# Substitutions in a minibinder against a YbjN domain-containing protein

The target was a YbjN domain-containing protein from Myxococcia.

Target sequence: MSAREKFDRVYAEVCGARQWLAGADEVEIKLESGRRQRVQLLFFEYDGRAMVRFHTVIGSTERIRPTRLHFALEMNYQLPHGCLAVKNDELVMVDTLILEDADPGEIEAILDYLAVTADHYEATMFGPDAH

Starting binder sequence: SKEELKKLIAELNKQAKKSPEKALKIYERIAEESGDASEKEVLEDHVVKLKLQVGLNKINGLN

Predicted complex (target, then binder):
């Protein structure tokens, strides 16, 4: 069984147990608020190892004041999972795993944290009024 | 004035490291009373920073 096939089985089990709507390249995570956060999966190879990058979009950087992007970078240091990044004029959260080393608890924790944290950043930076 | 507002923001930022939730409430009161557009912009950036920190603390399981 390839590293990808083993990962796909574990990923499907995690998503099924959490009742997350999962496809091959994305999963929709339901938050306590009732909002949903989409996390995308990108598979690639690095240094001979099969990798997966989880990534989720917060919003367009064109709508974010530069000072607030600086705040987001300052808060990267406090994240136990993943980081904030800018890709193609979007603020995103990303985390990357080696497929053969990933376990169910790690996959679940990362997906949950990315979704909850990205939703928080989105609501705070782009919401009408958080008060 | 802008100078007085900046001094107040600096003092509240010192307190924000101790209790971001309390500092946020103070900033919101000041923002409601500010009439100057440039003062409002600076206050709004600080409010966003504090909201990000308060929420992140809750997500990470910190006070």
């Amino acid at each position: 069984m390839s590293a990808r096939e083993k990962f796909d089985r574990v990923y499907a089990e995690v998503c099924g147990a959490r009742q997350w709507l999962a496809g091959a390249d994305e999963v929709e995570i339901k938050l306590e608020s009732g909002r949903r956060q989409r996390v995308q999966l990108l598979f690639f190879e690095y240094d001979g190892r099969a990798m997966v990058r989880f990534h989720t979009v917060i919003g367009s950087t064109e709508r974010i004041r530069p000072t607030r992007l600086h705040f987001a970078l300052e808060m990267n240091y406090q994240l136990p999972h993943g980081c904030l990044a800018v890709k193609n004029d979007e603020l995103v959260m990303v985390d990357t795993l080696i497929l053969e080393d990933a376990d169910p608890g790690e996959i679940e924790a990362i997906l949950d944290y990315l979704a909850v944290t990205a939703d928080h950043y989105e609501a705070t930076m782009f919401g009408p009024d958080a008060h | 004035s802008k100078e007085e507002l900046k001094k107040l923001i600096a003092e509240l930022n010192k307190q924000a490291k101790k209790s971001p939730e309390k500092a946020l409430k103070i900033y919101e009161r000041i923002a409601e009373e500010s009439g100057d557009a440039s003062e409002k912009e600076v206050l709004e950036d600080h409010v966003v920073k504090l909201k990000l920190q308060v929420g992140l603390n809750k997500i990470n399981g910190l006070n």

All structures and binding outcomes here were computed, and none was checked by experiment.

## Step 1: L12I

With L12I, the predicted interface was likely better than that of the starting design. Neither leucine nor isoleucine at this helix 1 position made steady contact with the target, and elsewhere binder D45 lost its contact with target F71. The contacts did not explain the gain. L12I was carried forward as the baseline.

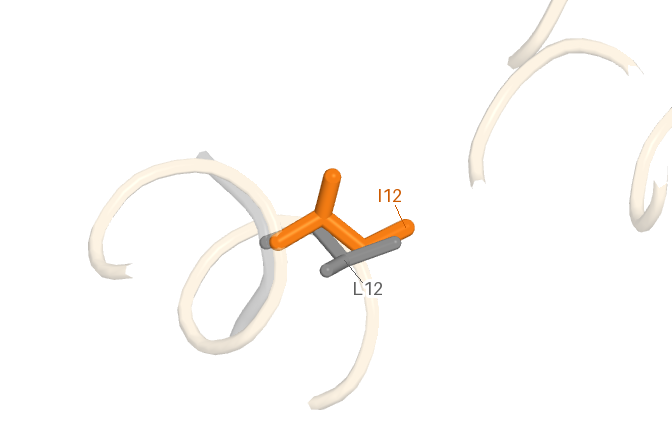
Close-up of L12I, with the old side chain gray and the new one orange; target residues, blue in other views, are too distant to appear. Each close-up shows one of several predicted models, with close polar atoms joined by dashes; a bond that most other predictions lack is treated as absent in the text.

## Step 2: E41Y+L56Y+I59L

The predicted outcome of E41Y+L56Y+I59L was a large loss of binding. All three positions lay on binder helix 3. In the baseline, E41 formed a salt bridge with target R65, L56 rested against target Q78 and L79, and I59 met target Y113, V116 and H120. The variant could not be placed reliably on the target, and no single substitution could be blamed. It was discarded.

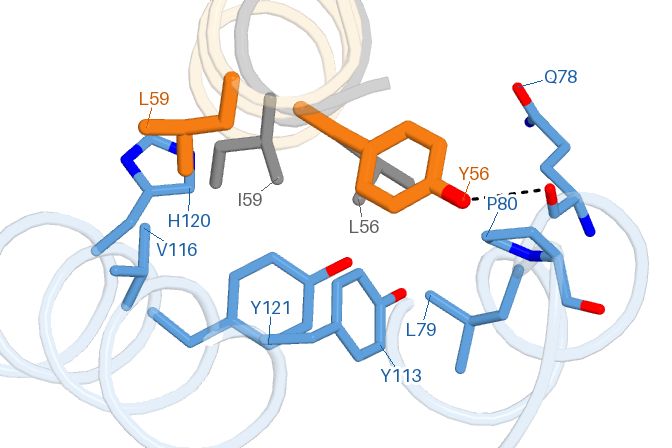
L56Y and I59L near target Q78, L79, Y113, V116 and H120.

## Step 3: D45F

As for D45F, the binder was predicted to bind far worse. Binder D45, on helix 3, had formed salt bridges with target R65 and R68 and touched T67. No dependable binding mode emerged for the variant, plausibly because phenylalanine added bulk and removed the charge that complemented both arginines. Aspartate stayed.

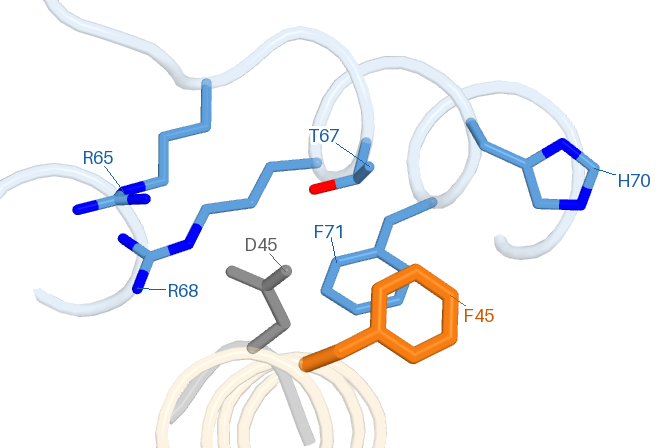
D45F beside target R65, T67, R68 and F71.

## Step 4: N60V

Binding was modelled for N60V, which hurt it severely. Binder N60, late in helix 3, had hydrogen-bonded to target Y113 and the backbone of Q78. Valine, with no polar side-chain group, only contacted target P80. Other contacts formed, but the hydrogen bonds from binder L52 and Q53 to target H120 and Q78, respectively, disappeared. The lost polar links probably outweighed the new packing, and N60 was retained.

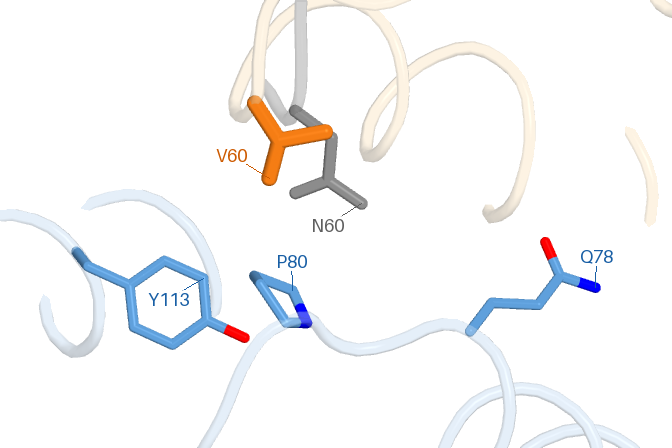
N60V with target Q78, P80 and Y113.

## Step 5: K51E

Compared with the baseline, the predicted binding outcome for K51E was a gain. Lysine at this helix 3 position had only grazed target H120 and T124. Glutamate did likewise and also brushed target H131, which gained a contact with binder V47. A negative charge may have suited these histidines better, although such light contacts left the cause uncertain. K51E joined the baseline.

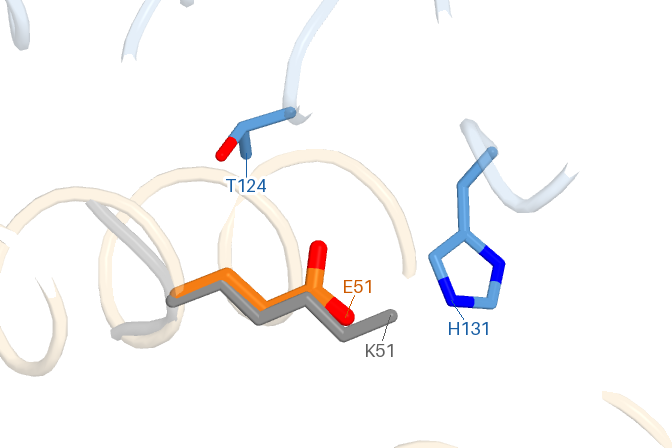
K51E near target T124 and H131.

## Step 6: E41Q

E41Q left predicted target engagement comparable to the baseline. Glutamine still lay against target R65 but could not form glutamate's salt bridge, suggesting that this charge pair was dispensable. The substitution was not adopted.

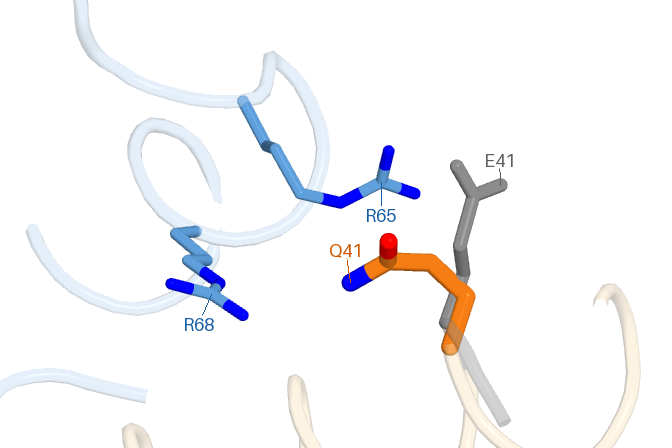
E41Q beside target R65 and R68.

## Step 7: L52A

The modelled interface for L52A was likely far worse than the baseline's. Binder L52, on helix 3, had nestled among target M75, Y121 and T124. Alanine kept the backbone hydrogen bond to target H120 and the Y121 contact, but no longer reached M75 or T124. It probably left this largely hydrophobic site underfilled. Leucine stayed.

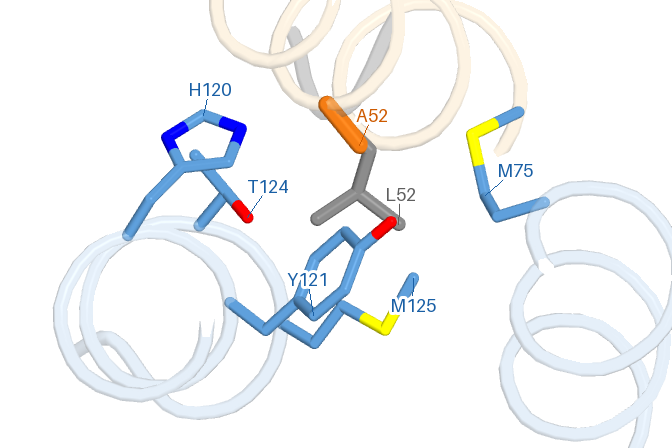
L52A among target M75, H120, Y121 and T124.

## Step 8: L56A

The computed outcome of L56A was a large loss of binding. Leucine had covered target Q78 and L79, whereas the alanine variant had no reliable placement. A methyl group was presumably too small to replace that packing. The baseline was unchanged.

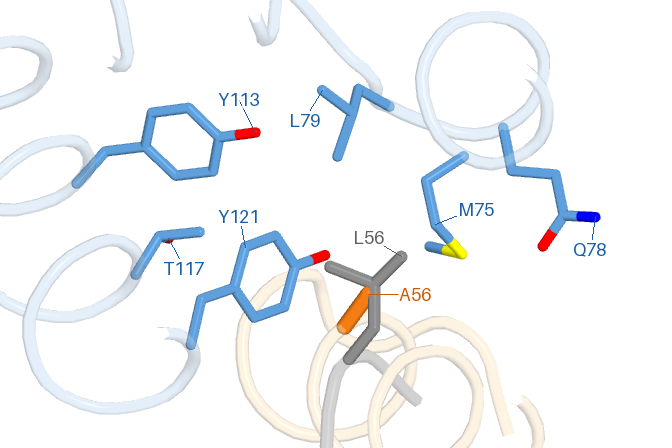
L56A facing target M75, Q78, L79 and Y113.

## Step 9: E41K

With E41K, the binder ended up with far weaker predicted binding and was set aside. Lysine still touched target R65, but put a positive charge beside it where the salt bridge had been. Since neutral glutamine had been tolerated, repulsion was a likelier cause than the missing bridge.

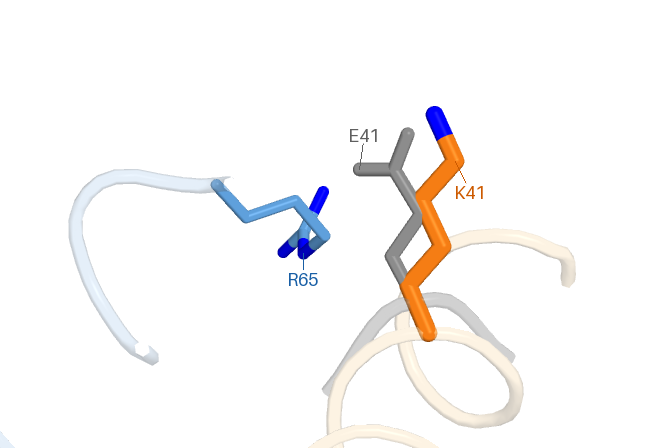
E41K next to target R65.

## Step 10: E28W+E41H+I59L

Binding was computed for E28W+E41H+I59L, which hurt it greatly. Binder E28, on helix 2, had hydrogen-bonded to target H131, while E41 had paired with target R65 and I59 had leaned on target Y113, V116 and H120. The variant's position on the target was uncertain, and it was dropped. I59L had also featured in step 2, but these combinations could not isolate its effect.

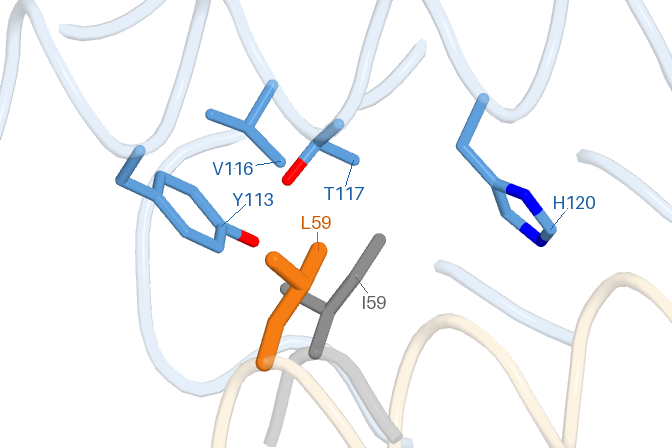
I59L with target Y113, V116, T117 and H120.

## Step 11: S1G+Y27F+H46Y

Relative to the baseline, S1G+Y27F+H46Y gave a gain in predicted binding. Binder positions 1, in a loop, and 27, in helix 2, made no steady target contact before or after. On helix 3, H46 had only skimmed target F71, whereas tyrosine settled against it. Binder E51 also gained a hydrogen bond to target H131. Better aromatic packing was a plausible cause, although H46Y was not tested alone. All three substitutions entered the baseline.

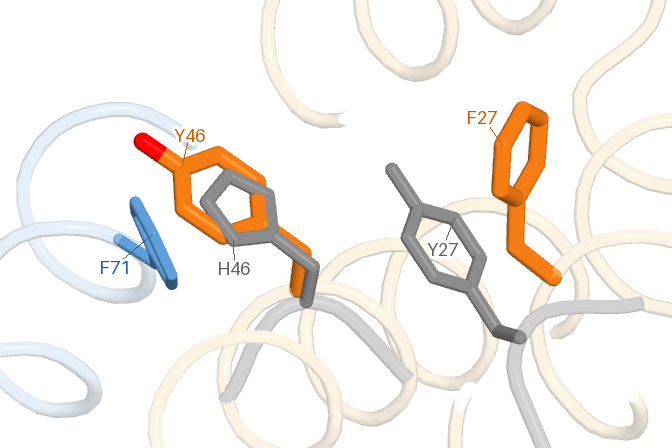
H46Y and Y27F, shown with target F71.

## Step 12: G55L

The predicted interface for G55L was likely much poorer than the baseline's. Binder G55, on helix 3, had made only glancing contact with target H120, and the variant yielded no trustworthy complex. There may have been too little room for leucine's side chain. Glycine was kept.

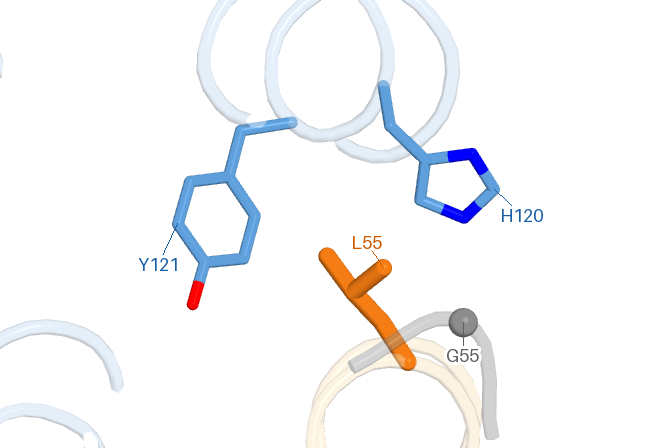
G55L near target H120 and Y121.

## Step 13: L52K

L52K resulted in a large loss of predicted binding, with no reliable bound arrangement. Lysine would have brought a charge into leucine's site among target M75, Y121 and T124. Together with L52A, this suggested that the position needed both bulk and nonpolar character. The baseline stood.

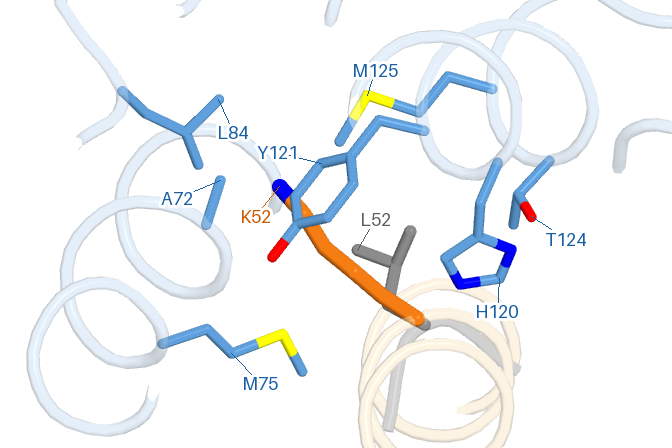
L52K, laid onto the earlier design's pose, among target M75, H120, Y121 and T124.

## Step 14: K7A+P20A+E41Q

As for K7A+P20A+E41Q, the binder was expected to bind far worse. It could not be positioned with confidence and was discarded. Binder K7 in helix 1 and P20 in helix 2 had no steady target contacts, and E41Q, facing target R65, had been tolerated alone. The contacts did not explain the loss, though the alanines might have altered the binder's fold.

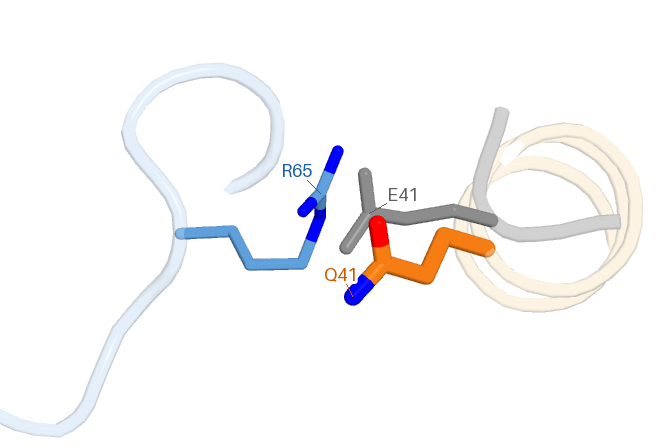
E41Q with target R65.

## Step 15: Q15L+E32K+E41Q

Q15L+E32K+E41Q neither helped nor hurt predicted binding appreciably. Binder positions 15 and 32, in helices 1 and 2, remained without steady target contact. Q41 again touched target R65 without a salt bridge, and binder E28 lost its hydrogen bond and packing with target H131, suggesting that these were not essential. The variant was not carried forward.

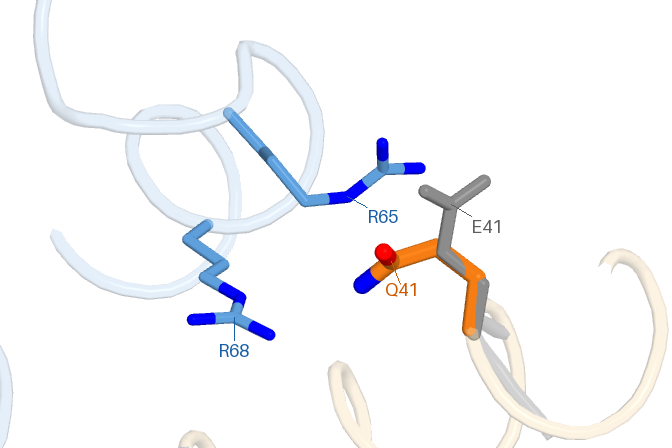
E41Q near target R65 and R68.

## Step 16: E41Q+D45N+Y46W

Against the baseline, the predicted binding outcome for E41Q+D45N+Y46W was a heavy loss. The substitutions neutralized both acids facing target R65 and R68 and enlarged the ring beside target F71, and no dependable complex emerged. Losing the charge of binder D45 was a plausible cause, consistent with D45F, but tryptophan could also have contributed. The baseline was retained.

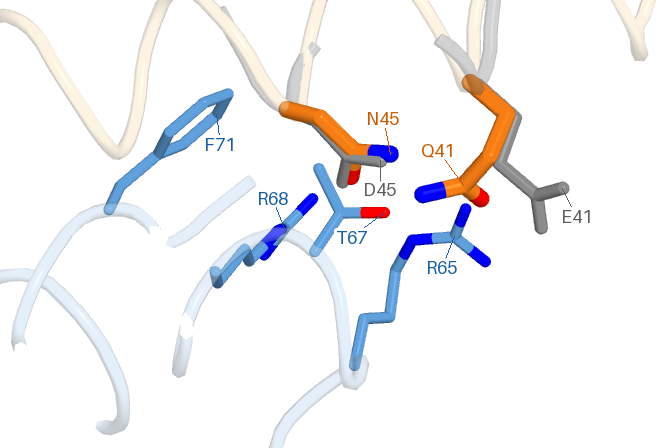
D45N and E41Q, laid onto the earlier design's pose, with target R65, T67, R68 and F71.

## The final design and what the target favored

The best design came from step 11 and carried S1G+L12I+Y27F+H46Y+K51E. Its interface was confidently modelled, and its predicted binding was far better than the starting design's.

Final binder sequence: GKEELKKLIAEINKQAKKSPEKALKIFERIAEESGDASEKEVLEDYVVKLELQVGLNKINGLN

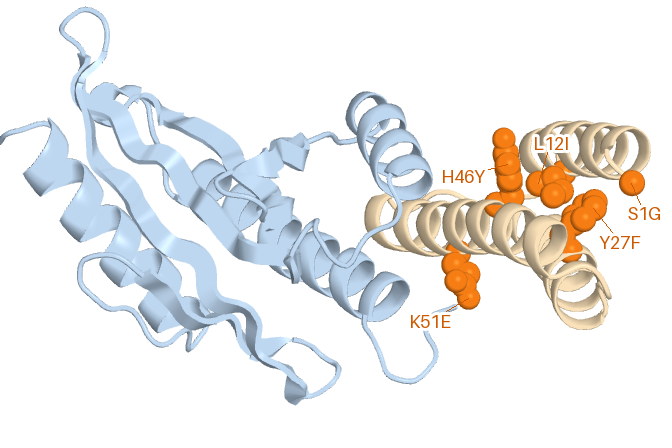
The final complex, with the target pale blue, the binder pale orange and side chains that differ from the start as orange spheres.

The predictions favored an interface carried by binder helix 3. At its center, they preferred substantial nonpolar side chains: L52 against target M75, Y121 and T124, and L56 against target Q78 and L79, with tiny G55 alongside. Polar anchors flanked this center, with acidic D45 pairing with target R65 and R68, and the N60 amide hydrogen-bonding to target Q78 and Y113. Glutamate was preferred to lysine at binder position 51, and position 41 accepted glutamate or glutamine. Binder Y46 against target F71, and I59 against target Y113, V116 and H120, looked useful but were never tested separately.

The changes to avoid, according to these predictions, were shrinking binder L52 or L56, placing a positive charge at 41 or 52, adding bulk at 55, and exchanging D45 or N60 for a hydrophobic residue.